# Minibinder substitutions against a Clostridium multicopper oxidase domain-containing protein

The target was a multicopper oxidase domain-containing protein from Clostridium.

Target sequence: MTKVTYNLTFKMPHFNFFTMNGKCYPSTDPLEVCYGDTVKVRFCNIQIHHHPIHLHGHQFKVVGADGFPIRKETQIYKNTILVASEETWAIEFIAKNPGIWPMHCHMPHHVTNNAAPGVGGMFTTVNYIDK

Starting binder: SAAAWRRFRRRLRRLRALALRDPADADELIDFVADALANFNDGGDDDADDEDAEPHHQVIVLRAGGPVNFMVIHVTRYTPRRRRHHQ

Here is the predicted structure of the unmutated complex.
């Protein structure tokens, strides 16, 4: 029965949809990029929990923290950034790896959470689009 | 500046407290945060040298359950600049 496992448009995640389809949770808007774009992403974590955010398929430079630029000589490449409560971070990557790539909170209960109520939404994708 | 950052965090905390009490206030909190992120002077390439290039902007809200259980993401993307043929 594929009907229940195929619903990618639910407003909130349920155990059944999260665990049965094995697909990325798609209820959030994706980041839409074109090949070759320079992409700057700014995060603000409003929650009380910290969130390590992981971007698949790309490395990014950390270019800002709490609204302050980081000096280019000290910028480092990462694929994960910890965004604590009330912090902001800015990262930058070049869109040179076409595909559909997850960007999500790396906390185990948010990624593998087939049993936790209220989970989901800390997941989106980077989608390459045509110009 | 440090003072601007402290004002941002103080306002963020106040708006979050309001949204915890009344979920209808969450949109104001999201709008405040998205506007603040858009106006940060933090890092990245400066495209001001080529006034023909316009960046694309996107605001994404990663949500979980609850009135303030979200992260606001502001995305700016820049299409690669081409050198103009110039004599």
């Amino acid at each position: 029965m594929t009907k229940v496992t195929y619903n990618l448009t639910f407003k909130m995640p349920h155990f059944n949809f999260f665990t049965m389809n094995g697909k990325c949770y798609p209820s959030t808007d994706p980041l839409e990029v074109c090949y070759g774009d320079t992409v700057k992403v700014r995060f603000c974590n409003i929650q009380i929990h910290h969130h390590p955010i992981h971007l698949h398929g790309h490395q990014f430079k950390v270019v800002g923290a709490d609204g302050f630029p980081i000096r280019k000589e000290t910028q480092i490449y990462k694929n994960t950034i910890l965004v604590a409560s009330e912090e902001t971070w800015a990262i930058e990557f070049i869109a040179k790896n076409p595909g559909i790539w997850p960007m999500h909170c790396h906390m185990p209960h948010h990624v593998t959470n087939n049993a936790a109520p209220g989970v989901g939404g800390m997941f989106t994708t980077v989608n390459y689009i045509d110009k | 500046s440090a003072a601007a950052w402290r004002r941002f965090r103080r306002r963020l905390r106040r708006l979050r407290a309001l949204a915890l009490r009344d979920p209808a206030d969450a949109d104001e909190l999201i709008d405040f945060v998205a506007d603040a992120l858009a106006n940060f002077n933090d890092g990245g390439d400066d495209d001001a040298d080529d006034e023909d290039a316009e960046p694309h902007h996107q605001v994404i809200v990663l949500r979980a359950g609850g009135p303030v259980n979200f992260m606001v993401i502001h995305v700016t993307r820049y299409t690669p600049r081409r050198r103009r043929h110039h004599q």

Nothing was measured: all structures and effects on binding were computational predictions.

## 1. V68T and Y78W

V68T with Y78W yielded a binder predicted to grip the target more firmly than the starting design. On binder strand 2, W78 kept the tyrosine's backbone hydrogen bond to target T38 and added packing against T38 and K40, plausibly through its larger ring. Binder loop residue 68 still only grazed the target. Neither substitution was tested alone, and the mutant became the incumbent.

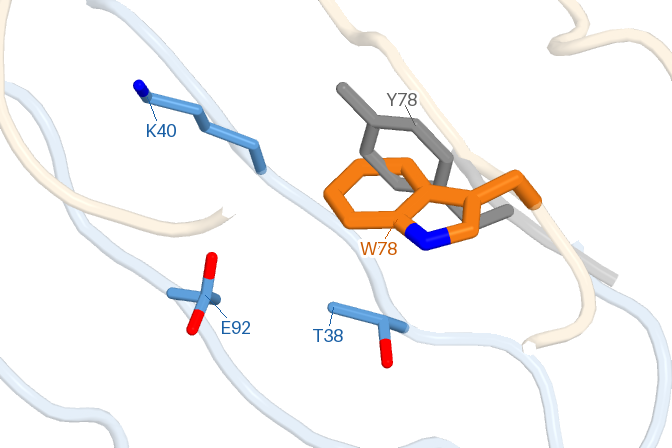
Y78W with target T38, K40 and E92, showing the old side chain gray, the new orange and target residues blue. Only one of the repeated predictions is pictured each time, with dashes for its possible hydrogen bonds; the text counts only contacts that most of the models share.

## 2. L62V and N69Q

With L62V and N69Q, predicted binding held steady, so the incumbent stayed. The smaller V62 on binder strand 1 kept its hydrophobic contact with target M122 and added M20. Binder Q69, like the asparagine, hydrogen-bonded to target Q47, suggesting that both substitutions preserved the original roles.

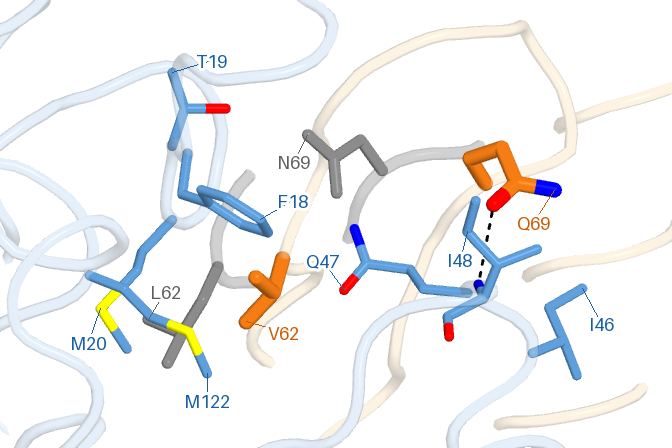
L62V and N69Q with target M20, Q47, I48 and M122.

## 3. R9Y and H57W

The mutant carrying R9Y and H57W greatly underperformed the incumbent in predicted binding and could not be placed reliably on the target. Tyrosine removed the helix 1 charge that had paired with target E86. Binder H57 had made no stable contact, but its replacement may also have contributed.

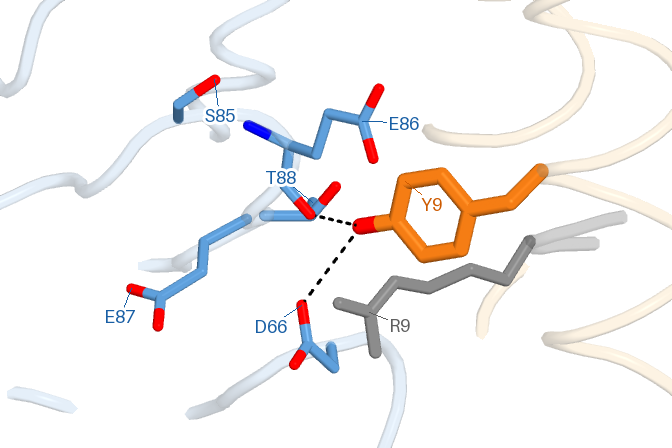
R9Y with target D66, E86 and E87.

## 4. R9K, N39Q and N41V

Once R9K, N39Q and N41V were made, the modelled interaction stayed about as strong, and none was retained. Binder K9 traded the salt bridge with target E86 for packing but remained positive, which may have suited this acidic patch. Binder positions 39 and 41 still made little or no contact.

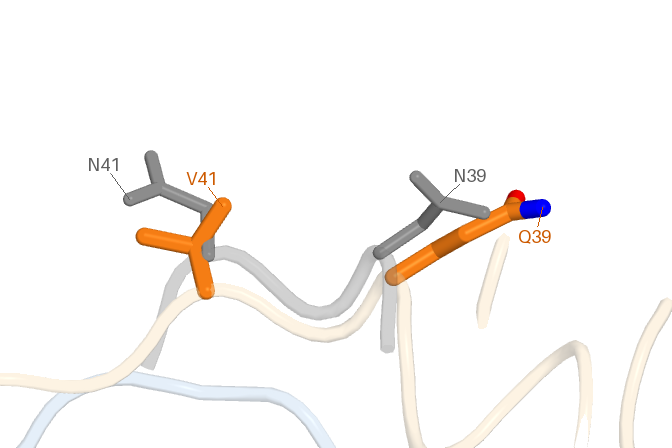
N41V and N39Q, with no target residue near enough to draw.

## 5. D31E, D42E and G43A

Carrying D31E, D42E and G43A, the binder was impaired in predicted binding, and its pose shifted. In the binder loop, E42 kept the salt bridge to target R42 but lost that to K40. Binder A43 lost glycine's backbone hydrogen bonds to target K40 and V63, perhaps because alanine restricted the loop. A new hydrogen bond from the backbone of binder E31 to target Y6 did not compensate.

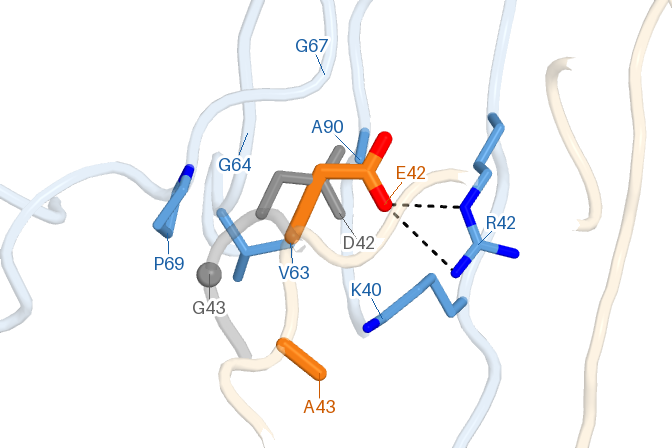
D42E and G43A with target K40, R42 and V63.

## 6. V72S and R83E

For V72S and R83E, predicted binding got much worse, and no dependable complex emerged. Binder V72 had paired with the backbone of target C44, and serine favors strands less. Binder R83 had hydrogen-bonded to target T38 and the G36 backbone, a donor role glutamate cannot fill. Either change could have been responsible.

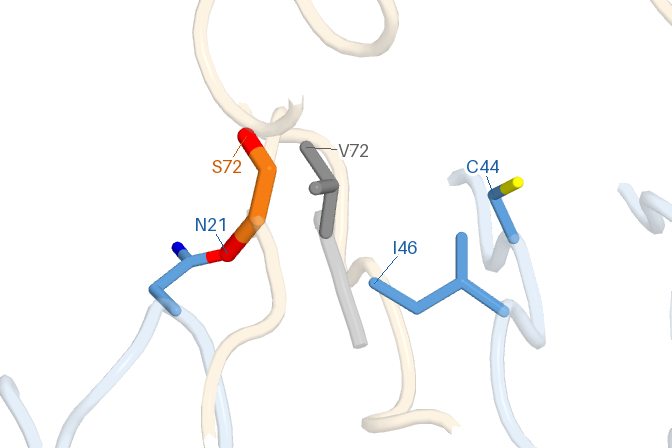
V72S with target N21, C44 and I46.

## 7. D31N and H57W

D31N with H57W yielded a binder expected to hold the target far less firmly than the incumbent. Neither position, on binder helix 2 and strand 1 respectively, made lasting target contact before or after. Binder R83 released target G36, but the contacts did not explain so large a decline.

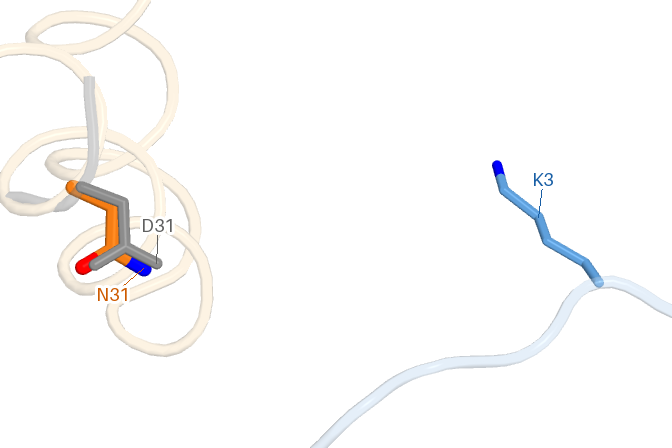
D31N with target K3.

## 8. L37I and I73F

With L37I and I73F, predicted binding deteriorated sharply. On binder helix 2, I37 lost leucine's packing against target F43 and T88. On binder strand 2, F73 kept target F43 and added V41 and M103, but the pose moved and binder R83 lost its hydrogen bonds. Side-chain shape apparently mattered beyond hydrophobicity alone.

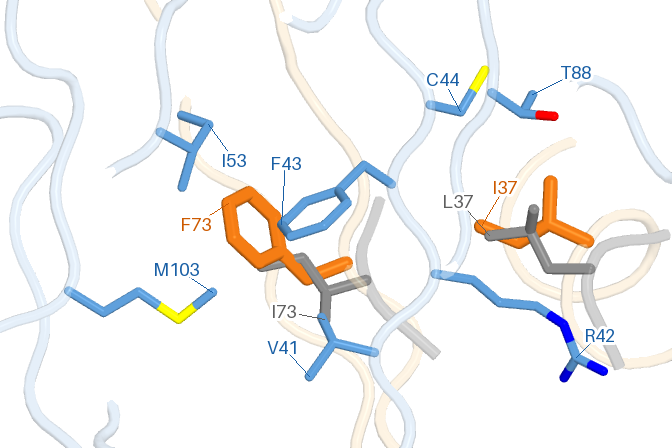
L37I and I73F with target V41, F43, T88 and M103.

## 9. V61Q, R63F and N69T

The mutant bearing V61Q, R63F and N69T fell far below the incumbent in predicted binding. Binder T69 exchanged a hydrogen bond to target Q47 for packing against H51 and M122. Binder position 63, previously peripheral, engaged target F18 and M122, while position 61 stayed marginal. These mixed changes offered no clear explanation.

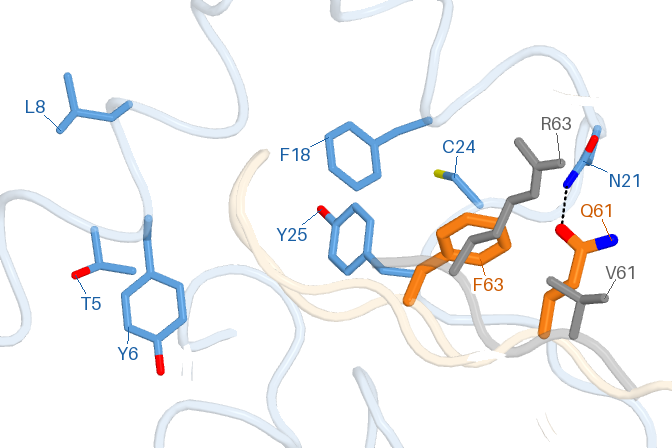
R63F and V61Q with target Y6, L8, F18 and N21.

## 10. W5L, F40M and N41V

Once W5L, F40M and N41V were made, the predicted interaction was strengthened, and this mutant became the incumbent. Binder M40 kept phenylalanine's contacts with target G67 and T88 and extended to G64, A65, W89 and A90, possibly because its flexible chain followed the surface better. Binder V41 settled against target P69, while binder L5 kept target D66 but lost F68 and T88. N41V had also appeared in the neutral mutant 4, so it may not have sufficed alone.

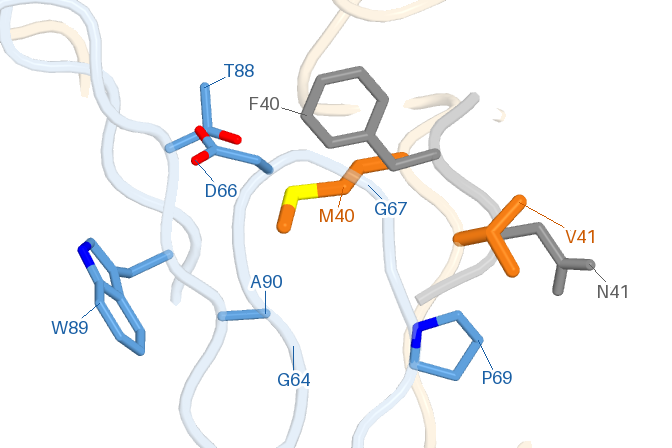
F40M and N41V with target G64, G67, P69, T88 and A90.

## 11. A26L and R63L

Carrying A26L and R63L, the binder improved in predicted binding and became the incumbent. On binder strand 1, L63 replaced a backbone hydrogen bond to target T19 with hydrophobic packing against F17. The pose shifted, and nearby binder A64, P67 and N69 gained contacts. This reseating may explain the gain, although binder L26, which made no steady contact, could have acted indirectly.

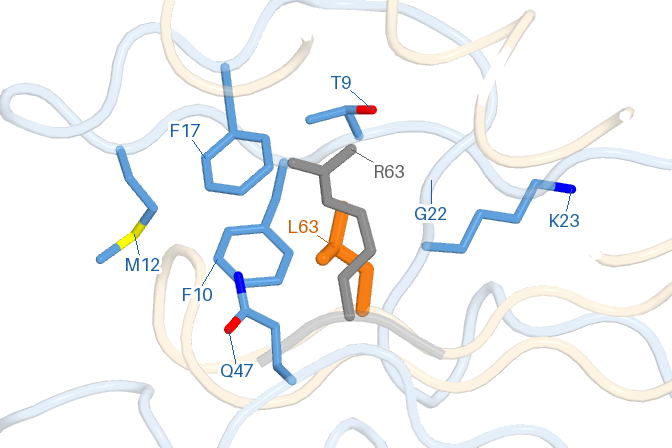
R63L with target F10, M12 and F17.

## 12. M71V and R83V

For M71V and R83V, modelled binding got much worse and the pose changed. M71 on binder strand 2 had nestled among target F43, N45, H51, I53 and V83. Valine, probably too short for that pocket, merely brushed target Q47. Binder V83 also lost the arginine's contacts with target G36, T38 and I94.

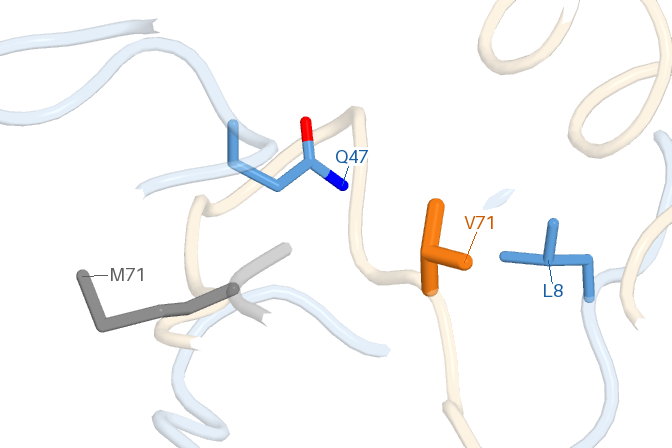
M71V with target L8 and Q47, the old binder overlaid on the new pose.

## 13. R9L, L20A and D27N

R9L, L20A and D27N yielded a binder with a far weaker predicted grip than the incumbent's. Binder L9 lost the salt bridge to target D66 and the hydrogen bond to the E86 backbone, and the pose shifted. Binder L20 and D27 had made little or no contact, making the lost charge a plausible but unproven cause.

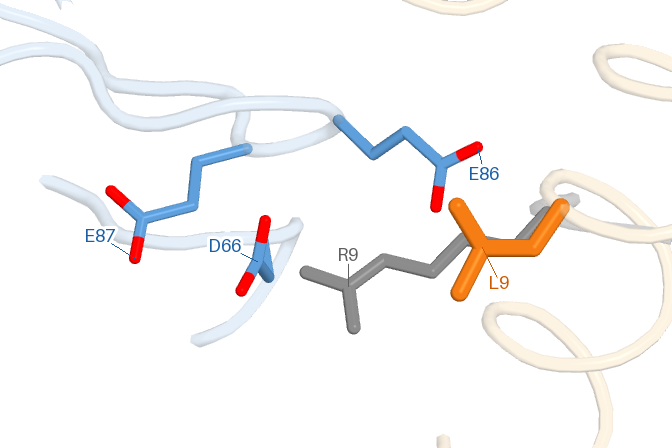
R9L with target D66, E86 and E87.

## 14. R9I, V72Q and H74N

With R9I, V72Q and H74N, computed binding deteriorated severely, leaving the binder's placement uncertain. Binder position 9 again lost its charge. Binder V72 and H74 had paired with the backbones of target C44 and R42, and their replacements may have destabilized that strand.

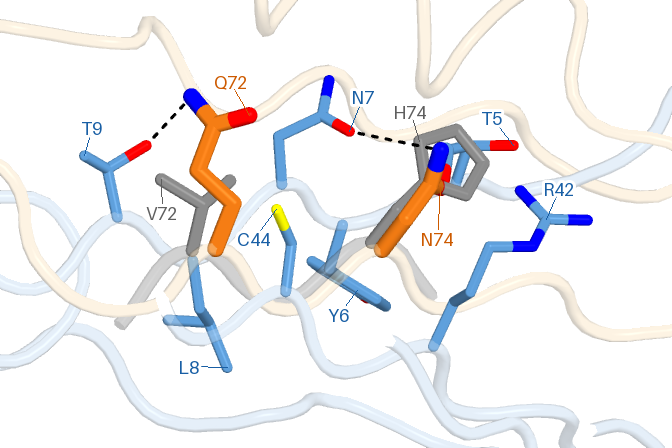
V72Q and H74N with target R42 and C44.

## 15. V33M and F70W

The mutant carrying V33M and F70W trailed the incumbent widely in predicted binding and gave no trustworthy bound structure. Binder V33 and F70 had both rested against target I46, from helix 2 and strand 2 respectively. Larger side chains may have overcrowded this junction.

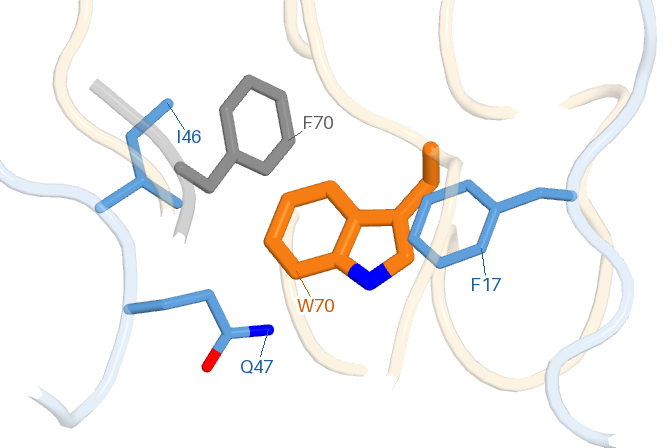
F70W with target F17, I46 and Q47, the mutant overlaid on the earlier design's pose.

## 16. D31S, L62Q and G66M

Once D31S, L62Q and G66M were made, the predicted interaction was badly undermined. Binder Q62 left target T28 and M122 for T5, and binder I60 lost target L31, suggesting that a polar residue displaced strand 1. Binder M66 gained contact with target Q47 but probably stiffened its loop, while binder position 31 stayed unengaged.

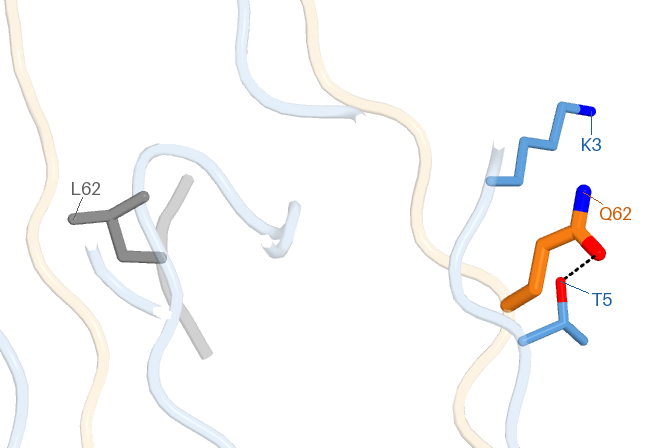
L62Q with target K3 and T5, the old binder overlaid on the new pose.

## 17. V33L, L37H and I60V

Carrying V33L, L37H and I60V, the binder was greatly impaired in predicted binding and had no well-defined position. Binder V33 and L37 had together covered target F43, C44 and I46, a nonpolar patch that may have resisted extra bulk or a polar ring. I60V shortened the side chain that had met target L31.

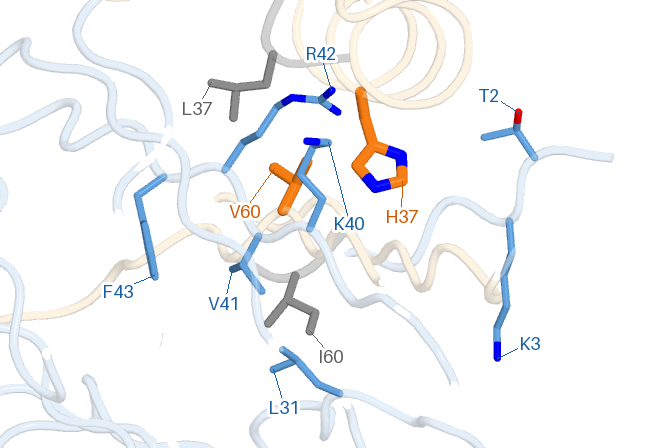
L37H and I60V with target L31, R42 and F43, the mutant overlaid on the earlier design's pose.

## Final design and target preferences

Mutant 11 was best overall and was predicted to bind far better than the starting design, with a confidently modelled interface. It carried W5L, A26L, F40M, N41V, R63L, V68T and Y78W.

Final binder: SAAALRRFRRRLRRLRALALRDPADLDELIDFVADALANMVDGGDDDADDEDAEPHHQVIVLLAGGPTNFMVIHVTRWTPRRRRHHQ

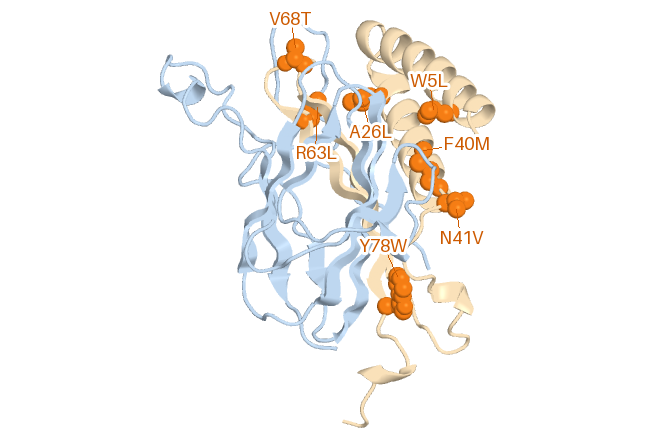
The final complex, with the target pale blue, the binder pale orange and substituted side chains as orange spheres.

Because substitutions came in groups, single-position preferences remained inferences. The predictions favored a binder strand pairing through positions 70, 72, 74, 76 and 78 with the target backbone from I46 to T38, with a long hydrophobic side chain at 71 and a large aromatic at 78. They also favored closely fitting binder V33 and L37, flexible M40, and aliphatic residues at 60, 62 and 63.

Among polar contacts, they favored a positive residue at binder position 9 facing target D66 and E86, binder D42 and G43 beside target K40, R42 and V63, and binder R83 reaching target G36 and T38.

The predictions disfavored mutants that removed those charges, shortened binder M71, added bulk around target F43 and I46, or put polar residues at binder positions 37, 62 or 72. Mutants altering binder D31 or carrying H57W also fared poorly, for reasons the contacts left unclear.